# Reading an antibody's interface with PatD

The starting design is an antibody Fv, a paired heavy-chain and light-chain variable domain, set against a largely helical face of the heterocyst frequency control protein PatD from Oscillatoriales.

Target sequence: MLTSMLPPEPHQQKYQEFHQALLRLQGAARETAPNRAALLKEASALQQFFQEQILSLSVEELPPELMPWLQSYHTETHKQLRLLAADLSFWQAARQPGTIEQRSAQVRTRLETLISYSETVLG

Starting design: VH: EVQLVESGAEVKKPGSSVKVSCMASGGSFRKYAFSWVRQAPGQGLEWMGGILPKSGLTNYAQKFQGRVTITADASTSTVYMELSSLRSEDTAVYYCARGLPSRYSAPFGIAMGVWGQGTTVTVSS VL: QSALTQPASLSGSPGQSITISCSGSSSNIGRYNFVSWYQQHPGKAPKLIIYDVSKRPSGVSDRLSGSKSGTTASLTISGLQAEDEADYYCSSLVDFLTVVFGGGTKLTVL

This is the structural model for those sequences.
């Protein structure tokens, strides 16, 4: 029987992929001496994935009882992704050791927020 | 049919901690969001925080941040709330509440359809 | 005190309609469509009567209805009956993951 091998829904698969990509980005940001420019590039790719693969999902294909939460999730997560890009840019530009540490903490907090949001939409 | 059964009343001294349990019946524990809401005598409802047992995700009202811990044990279908550094103003009835299925009602206590009976916690010297 | 403001008390006569307001802001009621209303009789746990602004759970009378306009949510009870005498609380989503209650309204019937 194939039921255990099939994703439950195409929408759930996209939300799960986004969640996993956030976890990978979080792991990379926590490495010793992380490559800040590479992280910014990865965050831009993740923002593009969200726009192209999640925001593009047809509202008529989503269950009506789920739509109000998913619409709020889309709006809030899109905002957080723009803020993440800003946080990463500030981190990449930082030169003073105290500022570098402060900016890295902001990036980690932002990623925790994004991950927490994504956990509310996993099916 | 779903019921939430909370642990018994507590009398506590200032500075101590209390841990209230909330056992959910009716299956599918991991499907639901749970919240803790308190009500001081003669006062309104106050949301303390919530948990998604499936992921372990928690969030707390800013007023309780650092003093409250909410946990879940899926093997016993039980949610816990621990409040530390108790003061007399923490005297209240503490309710656990279950939200609608997590996919439709979104997080913590937005639509709390099932409520426990309440646990009275009295903090006095 | 609360980010959501309700009148402290209201009264009405049997058979009348009454509306309880819940005034918030652009960061809660004006931002999200996740307003709930709860009825609480003395000594009892709260009971969910409205969710998602205007939806009624199974078993809740169609005499109760919810709406919102801008940053204010409203609960309307038509055909007031003695059992409607209770405390009423609104709640809303605030910061996507945070819930807040209004201060409550004591409704007296006659």

Numbering is sequential along each chain. Every structure and outcome here is computed, with predicted complexes judged at their interface, and nothing is measured.

Light-chain Phe96, in CDR-L3, rests against the target's Trp69, Ser72, Tyr73, Glu76 and Tyr117. Light-chain Phe34 and Leu93 also meet Trp69, as do heavy-chain Ala106 and Pro107, while light-chain Arg31 forms a salt bridge with the target's Glu76. CDR-H2 lies along the target's C-terminal end. Each variant is built on the running best, initially this design, and compared with it.

## Light-chain Phe34→Met/Asp52→Gln/Phe96→Met

Are these edits likely to make the binder stickier toward PatD? No, likely far less sticky. No reliable pose emerges. Both phenylalanines lay against the target's Trp69, while Asp52 in CDR-L2 had no stable partner. Swapping two rigid rings for flexible chains may loosen the fit, but the edits cannot be separated here.

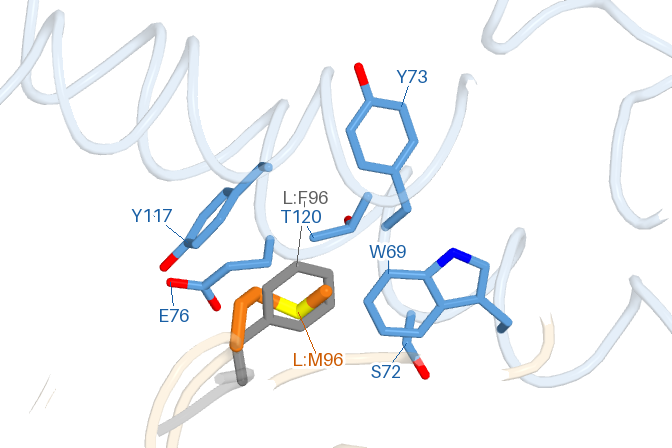
Light-chain Phe96→Met near the target's Trp69, Tyr73 and Tyr117, with the old side chain gray, the new one orange and target residues blue. Only one of the repeated predictions is pictured each time, with dashes for its possible hydrogen bonds; the text follows the consensus of the predictions, so the two can differ.

## Light-chain Phe96→Met

How would this edit alone change the interaction? It is predicted to weaken it greatly, again leaving no dependable pose. Methionine is hydrophobic but lacks the flat face that phenylalanine offers the target's Trp69, Tyr73 and Tyr117, which may matter in these surroundings.

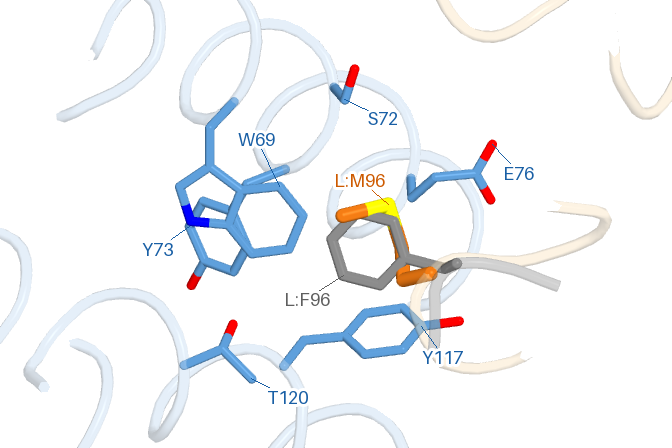
Light-chain Phe96→Met among the target's Trp69, Ser72, Tyr73, Glu76 and Tyr117.

## Heavy-chain Ser55→Arg/Ala111→Asn and light-chain Phe96→Met

Is this combination tolerated without loss of affinity? Yes, predicted affinity even improves, and all three edits enter the running best. In CDR-H2, Ser55 only grazed the target's Glu119, whereas the longer arginine lies against Leu122 and hydrogen-bonds to the backbone of Gly123. Heavy-chain position 111 has no lasting contact either way.

Light-chain Met96 now keeps all of phenylalanine's partners, so its effect depends on context. An added anchor from Arg55 is a plausible explanation, though Asn111 may contribute.

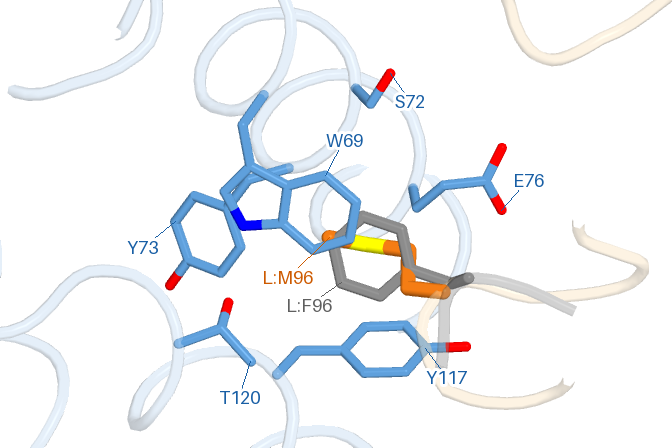
Light-chain Phe96→Met beside the target's Trp69, Tyr73, Glu76 and Tyr117.

## Heavy-chain Leu52→Val and light-chain Phe34→Met/Asp52→Gln

Should these edits make the binder stickier? No, likely less sticky. Heavy-chain position 52 has no firm contact with either side chain. Light-chain Met34, in CDR-L1, keeps the target's Trp69 but loses Pro68, Gln52 brushes Glu65, and neighboring Tyr32 trades its packing on Glu76 for Ser72. Thinner coverage of Pro68 may be part of the cost.

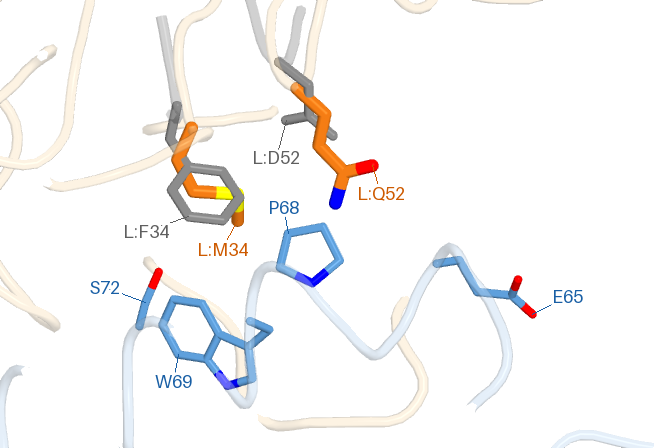
Light-chain Phe34→Met/Asp52→Gln near the target's Glu65, Pro68, Trp69 and Ser72.

## Light-chain Phe34→Met

What would this edit alone do to the interaction? It likely wouldn't change its strength, and the running best stands. Methionine covers the target's Pro68 and Trp69 as the ring did. The pose shifts, bringing heavy-chain Leu52 onto Thr120, Arg55 onto Glu119 and Tyr104 into a hydrogen bond with His11, yet the extra contacts yield no net gain.

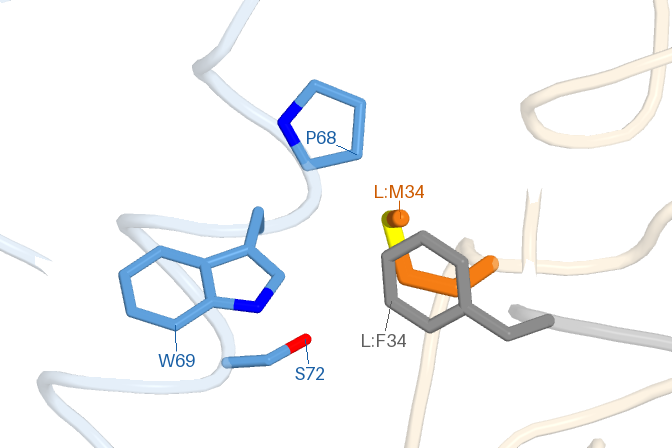
Light-chain Phe34→Met beside the target's Pro68, Trp69 and Ser72.

## Heavy-chain Ala106→Gly and light-chain Val94→Ala

Can both side chains shrink without loss of affinity? Yes, modelled affinity even rises, and both edits are carried forward. Ala106 in CDR-H3 pressed on the target's Trp69, which glycine only skims. Light-chain position 94 holds no regular contact before or after. The contacts don't explain the gain; less bulk or a freer backbone might help the loops settle, but neither edit is tested alone.

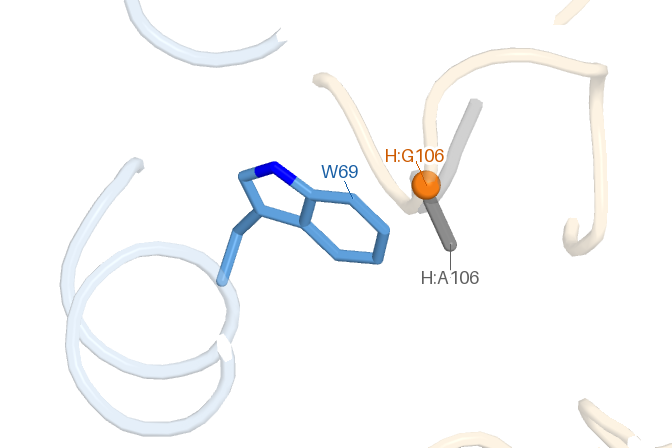
Heavy-chain Ala106→Gly next to the target's Trp69.

## Heavy-chain Leu52→His/Arg55→His/Tyr104→Trp

Are these new rings likely to make the binder stickier? No, likely much less sticky, and the model cannot place it with confidence. Leu52 had grazed the target's Glu119, Arg55 had met Leu122, and Tyr104 in CDR-H3 had rested on Leu66. Histidine lacks arginine's reach and tryptophan needs more room than tyrosine, so several edits could be responsible.

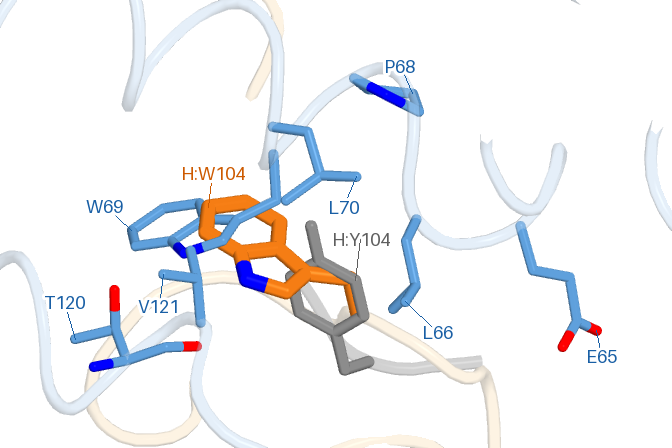
Heavy-chain Tyr104→Trp, laid onto the earlier design's pose, near the target's Glu65, Leu66, Trp69 and Thr120.

## Light-chain Leu97→Ile

How would this swap of isomers change the interaction? It is expected to weaken it sharply, with no trustworthy pose remaining. Leu97 in CDR-L3 sits against the target's Tyr117. Isoleucine is similarly hydrophobic but branches closer to the backbone, which suggests that shape matters here, either for meeting the ring or for holding the loop.

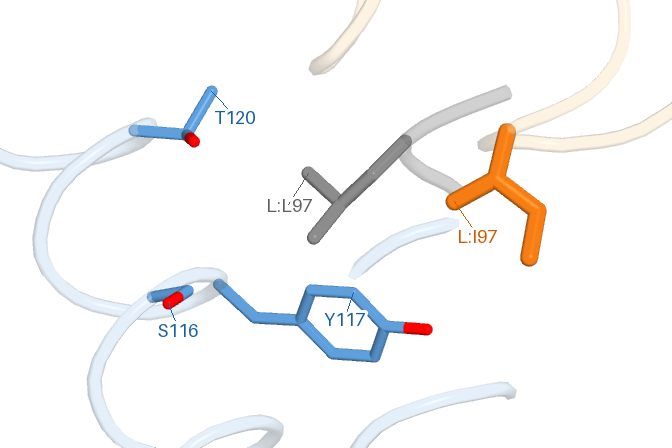
Light-chain Leu97→Ile near the target's Ser116, Tyr117 and Thr120.

## Light-chain Phe34→Met with Gly106 in the heavy chain

Is this edit tolerated on the current running best? No, predicted affinity falls. Met34 holds the target's Trp69 but lets go of Pro68. New packing of heavy-chain Arg55 on Glu119 and light-chain Tyr32 on Ser72 does not compensate. An edit that was neutral earlier now has a cost, perhaps because a flexible chain spans Pro68 and Trp69 less dependably than a ring.

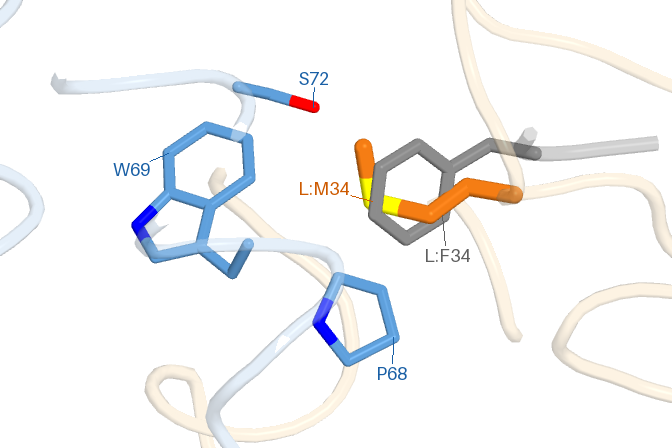
Light-chain Phe34→Met facing the target's Pro68, Trp69 and Ser72.

## Heavy-chain Leu57→Phe and light-chain Leu93→Phe/Leu97→Tyr

Would aromatics at these positions make the binder stickier? No, likely far less sticky, with no credible pose. The leucines had met the target's Ser116, Trp69 and Tyr117, respectively. Larger rings may crowd surfaces that leucine already fits, though no single edit can be blamed.

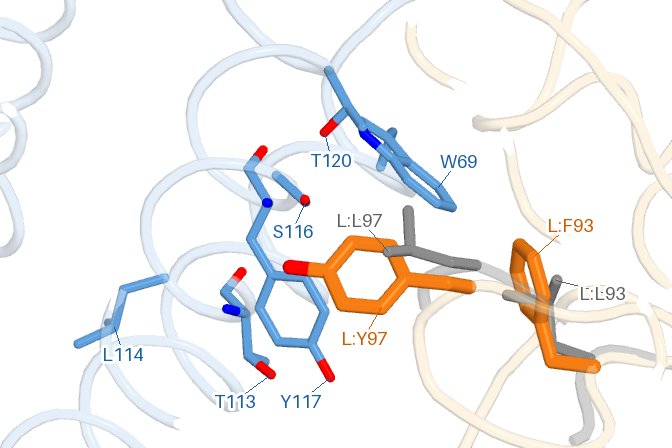
Light-chain Leu93→Phe/Leu97→Tyr, laid onto the earlier design's pose, near the target's Trp69, Ser116 and Tyr117.

## Heavy-chain Leu100→Tyr

How would this CDR-H3 edit affect the interaction? It would weaken it considerably in the prediction. Neither residue keeps a contact with PatD, but heavy-chain Tyr104 loses its hold on the target's Leu66. The bulkier side chain probably acts indirectly, by disturbing the loop that presents Tyr104.

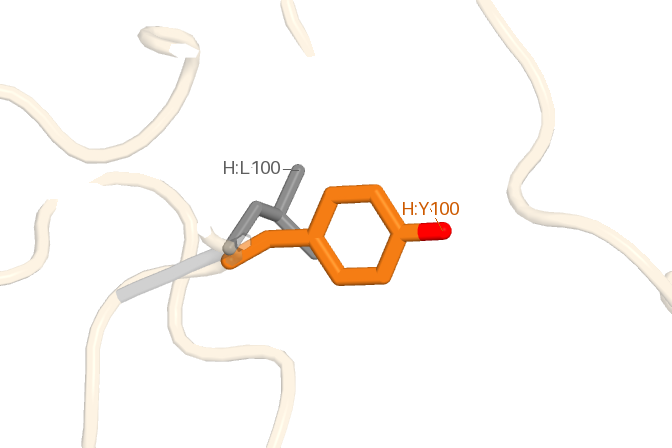
Heavy-chain Leu100→Tyr, with no target residue close enough to be drawn.

## Heavy-chain Arg55→Lys/Pro107→Glu and light-chain Phe34→Arg

Are these charged residues tolerated without loss of affinity? No, much of the predicted affinity is lost, and no convincing pose is found. Pro107 lay against the target's Trp69 and Thr120, Phe34 against Pro68 and Trp69, and Arg55 against Leu122. Burying charges beside Trp69 is plausibly costly, and removing proline may loosen CDR-H3, but the effects are entangled.

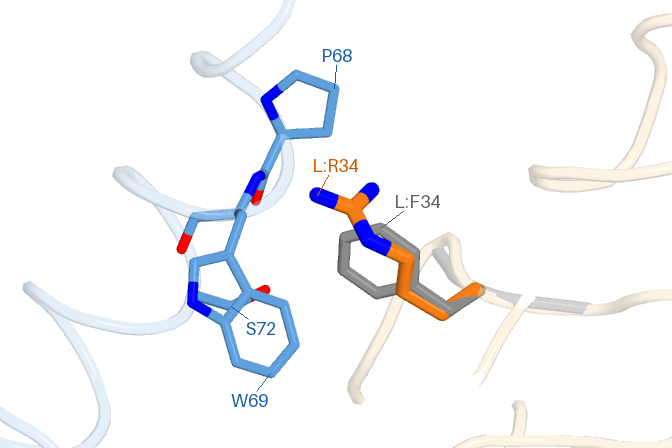
Light-chain Phe34→Arg, laid onto the earlier design's pose, beside the target's Pro68, Trp69 and Ser72.

## Light-chain Phe34→Met/Asp52→Gln

Is this pair likely to make the binder stickier? No, likely far less sticky. Met34 retains both Pro68 and Trp69 on the target, Gln52 lightly touches Glu65 and Pro68, and light-chain Tyr32 gains Ser72. These contacts don't account for the drop. It exceeds that from Phe34→Met alone on the same design, which points to an added cost from Gln52.

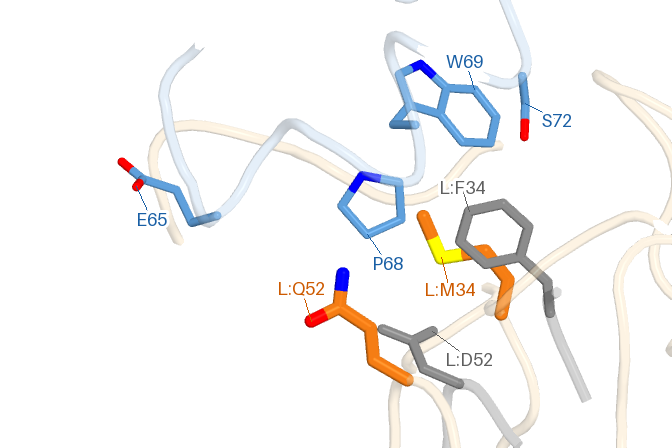
Light-chain Phe34→Met/Asp52→Gln alongside the target's Glu65, Pro68 and Trp69.

## Heavy-chain Arg30→Ser and light-chain Asp52→Gln

How would these two edits change the interaction? They likely wouldn't alter its strength, so neither is kept from this variant. Position 30 in CDR-H1 has no stable partner with either residue. Gln52 grazes the target's Pro68, and heavy-chain Arg55 picks up Glu119. A neutral pair can mean two harmless edits or two that cancel.

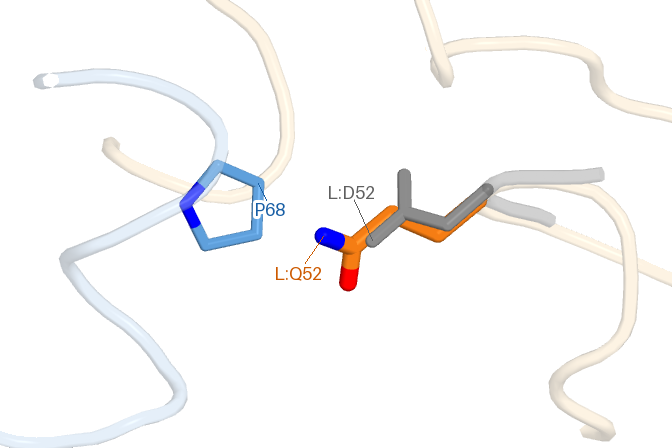
Light-chain Asp52→Gln near the target's Pro68.

## Heavy-chain Lys31→Gln and light-chain Phe34→Met

Does affinity survive these edits intact? No, computed affinity drops. Heavy-chain position 31 makes no sustained contact before or after. The pose shifts, Met34 keeps the target's Trp69 but loses Pro68, and light-chain Tyr32 gains Ser72. This resembles Phe34→Met alone on the same design, so Gln31 shows no clear effect.

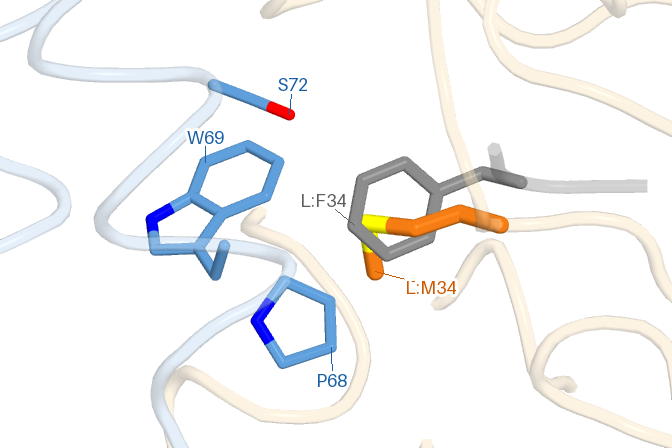
Light-chain Phe34→Met close to the target's Pro68, Trp69 and Ser72.

## Heavy-chain Arg30→Ser

Is this edit alone likely to make the binder stickier? Yes, likely stickier, and it joins the running best. Serine has no steady hold on PatD, just as arginine had none, but CDR-H3 engages more fully. Arg103 settles on the target's Pro68, while Tyr104 gains a backbone-to-backbone hydrogen bond with Glu65 and a hydrogen bond to the backbone of Thr120. The benefit therefore seems indirect, and light-chain Asp52→Gln appears to have offset it when the two were paired.

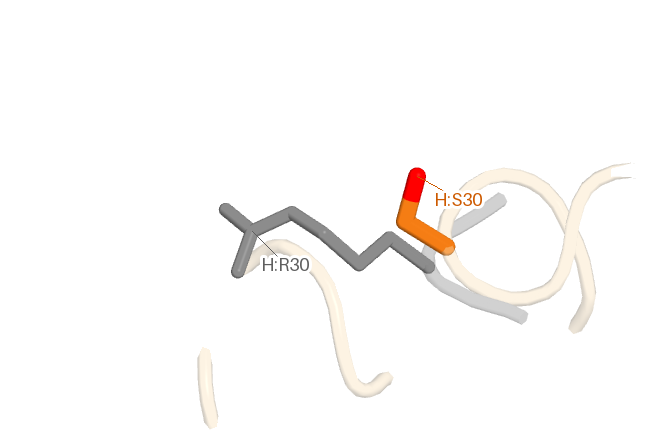
Heavy-chain Arg30→Ser, with no target residue near enough to be drawn.

## The resulting design

The overall best carries heavy-chain Arg30→Ser/Ser55→Arg/Ala106→Gly/Ala111→Asn and light-chain Val94→Ala/Phe96→Met. It is predicted to bind far better than the starting design, with a confidently modelled interface.

Final design: VH: EVQLVESGAEVKKPGSSVKVSCMASGGSFSKYAFSWVRQAPGQGLEWMGGILPKRGLTNYAQKFQGRVTITADASTSTVYMELSSLRSEDTAVYYCARGLPSRYSGPFGINMGVWGQGTTVTVSS VL: QSALTQPASLSGSPGQSITISCSGSSSNIGRYNFVSWYQQHPGKAPKLIIYDVSKRPSGVSDRLSGSKSGTTASLTISGLQAEDEADYYCSSLADMLTVVFGGGTKLTVL

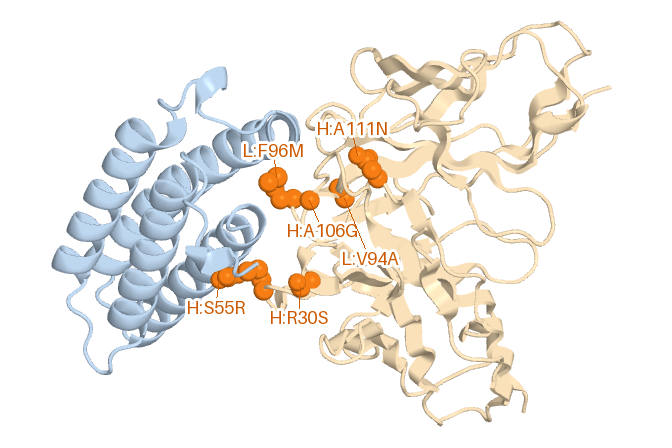
The whole final complex, with the target pale blue, the binder pale orange and side chains that differ from the start shown as orange spheres.

## What PatD wants from a binder

The predictions favor close, largely nonpolar packing around the target's Trp69, supplied by light-chain Phe34, Leu93 and Met96 and heavy-chain Pro107 and Tyr104. Light-chain position 34 does best with a ring spanning Pro68 and Trp69, and position 97 with leucine against Tyr117. Methionine suits light-chain position 96 only in company with heavy-chain Arg55 and Asn111.

Around this core, the favored design uses heavy-chain Tyr104 for both packing and hydrogen bonds to the target's backbone. The long side chains of heavy-chain Lys54 and Arg55 reach Gly123 and Leu122, Leu57 covers Ser116, and light-chain Arg31 pairs with Glu76 despite the target's nearby Lys79. Small residues are favored at heavy-chain position 30 and, as a pair, at heavy-chain 106 and light-chain 94.

The predictions argue against isoleucine at light-chain 97, tyrosine at heavy-chain 100 and glutamine at light-chain 52. Less certainly, since these edits came only in groups, they discourage charges beside Trp69 and larger rings where leucine or tyrosine already fits.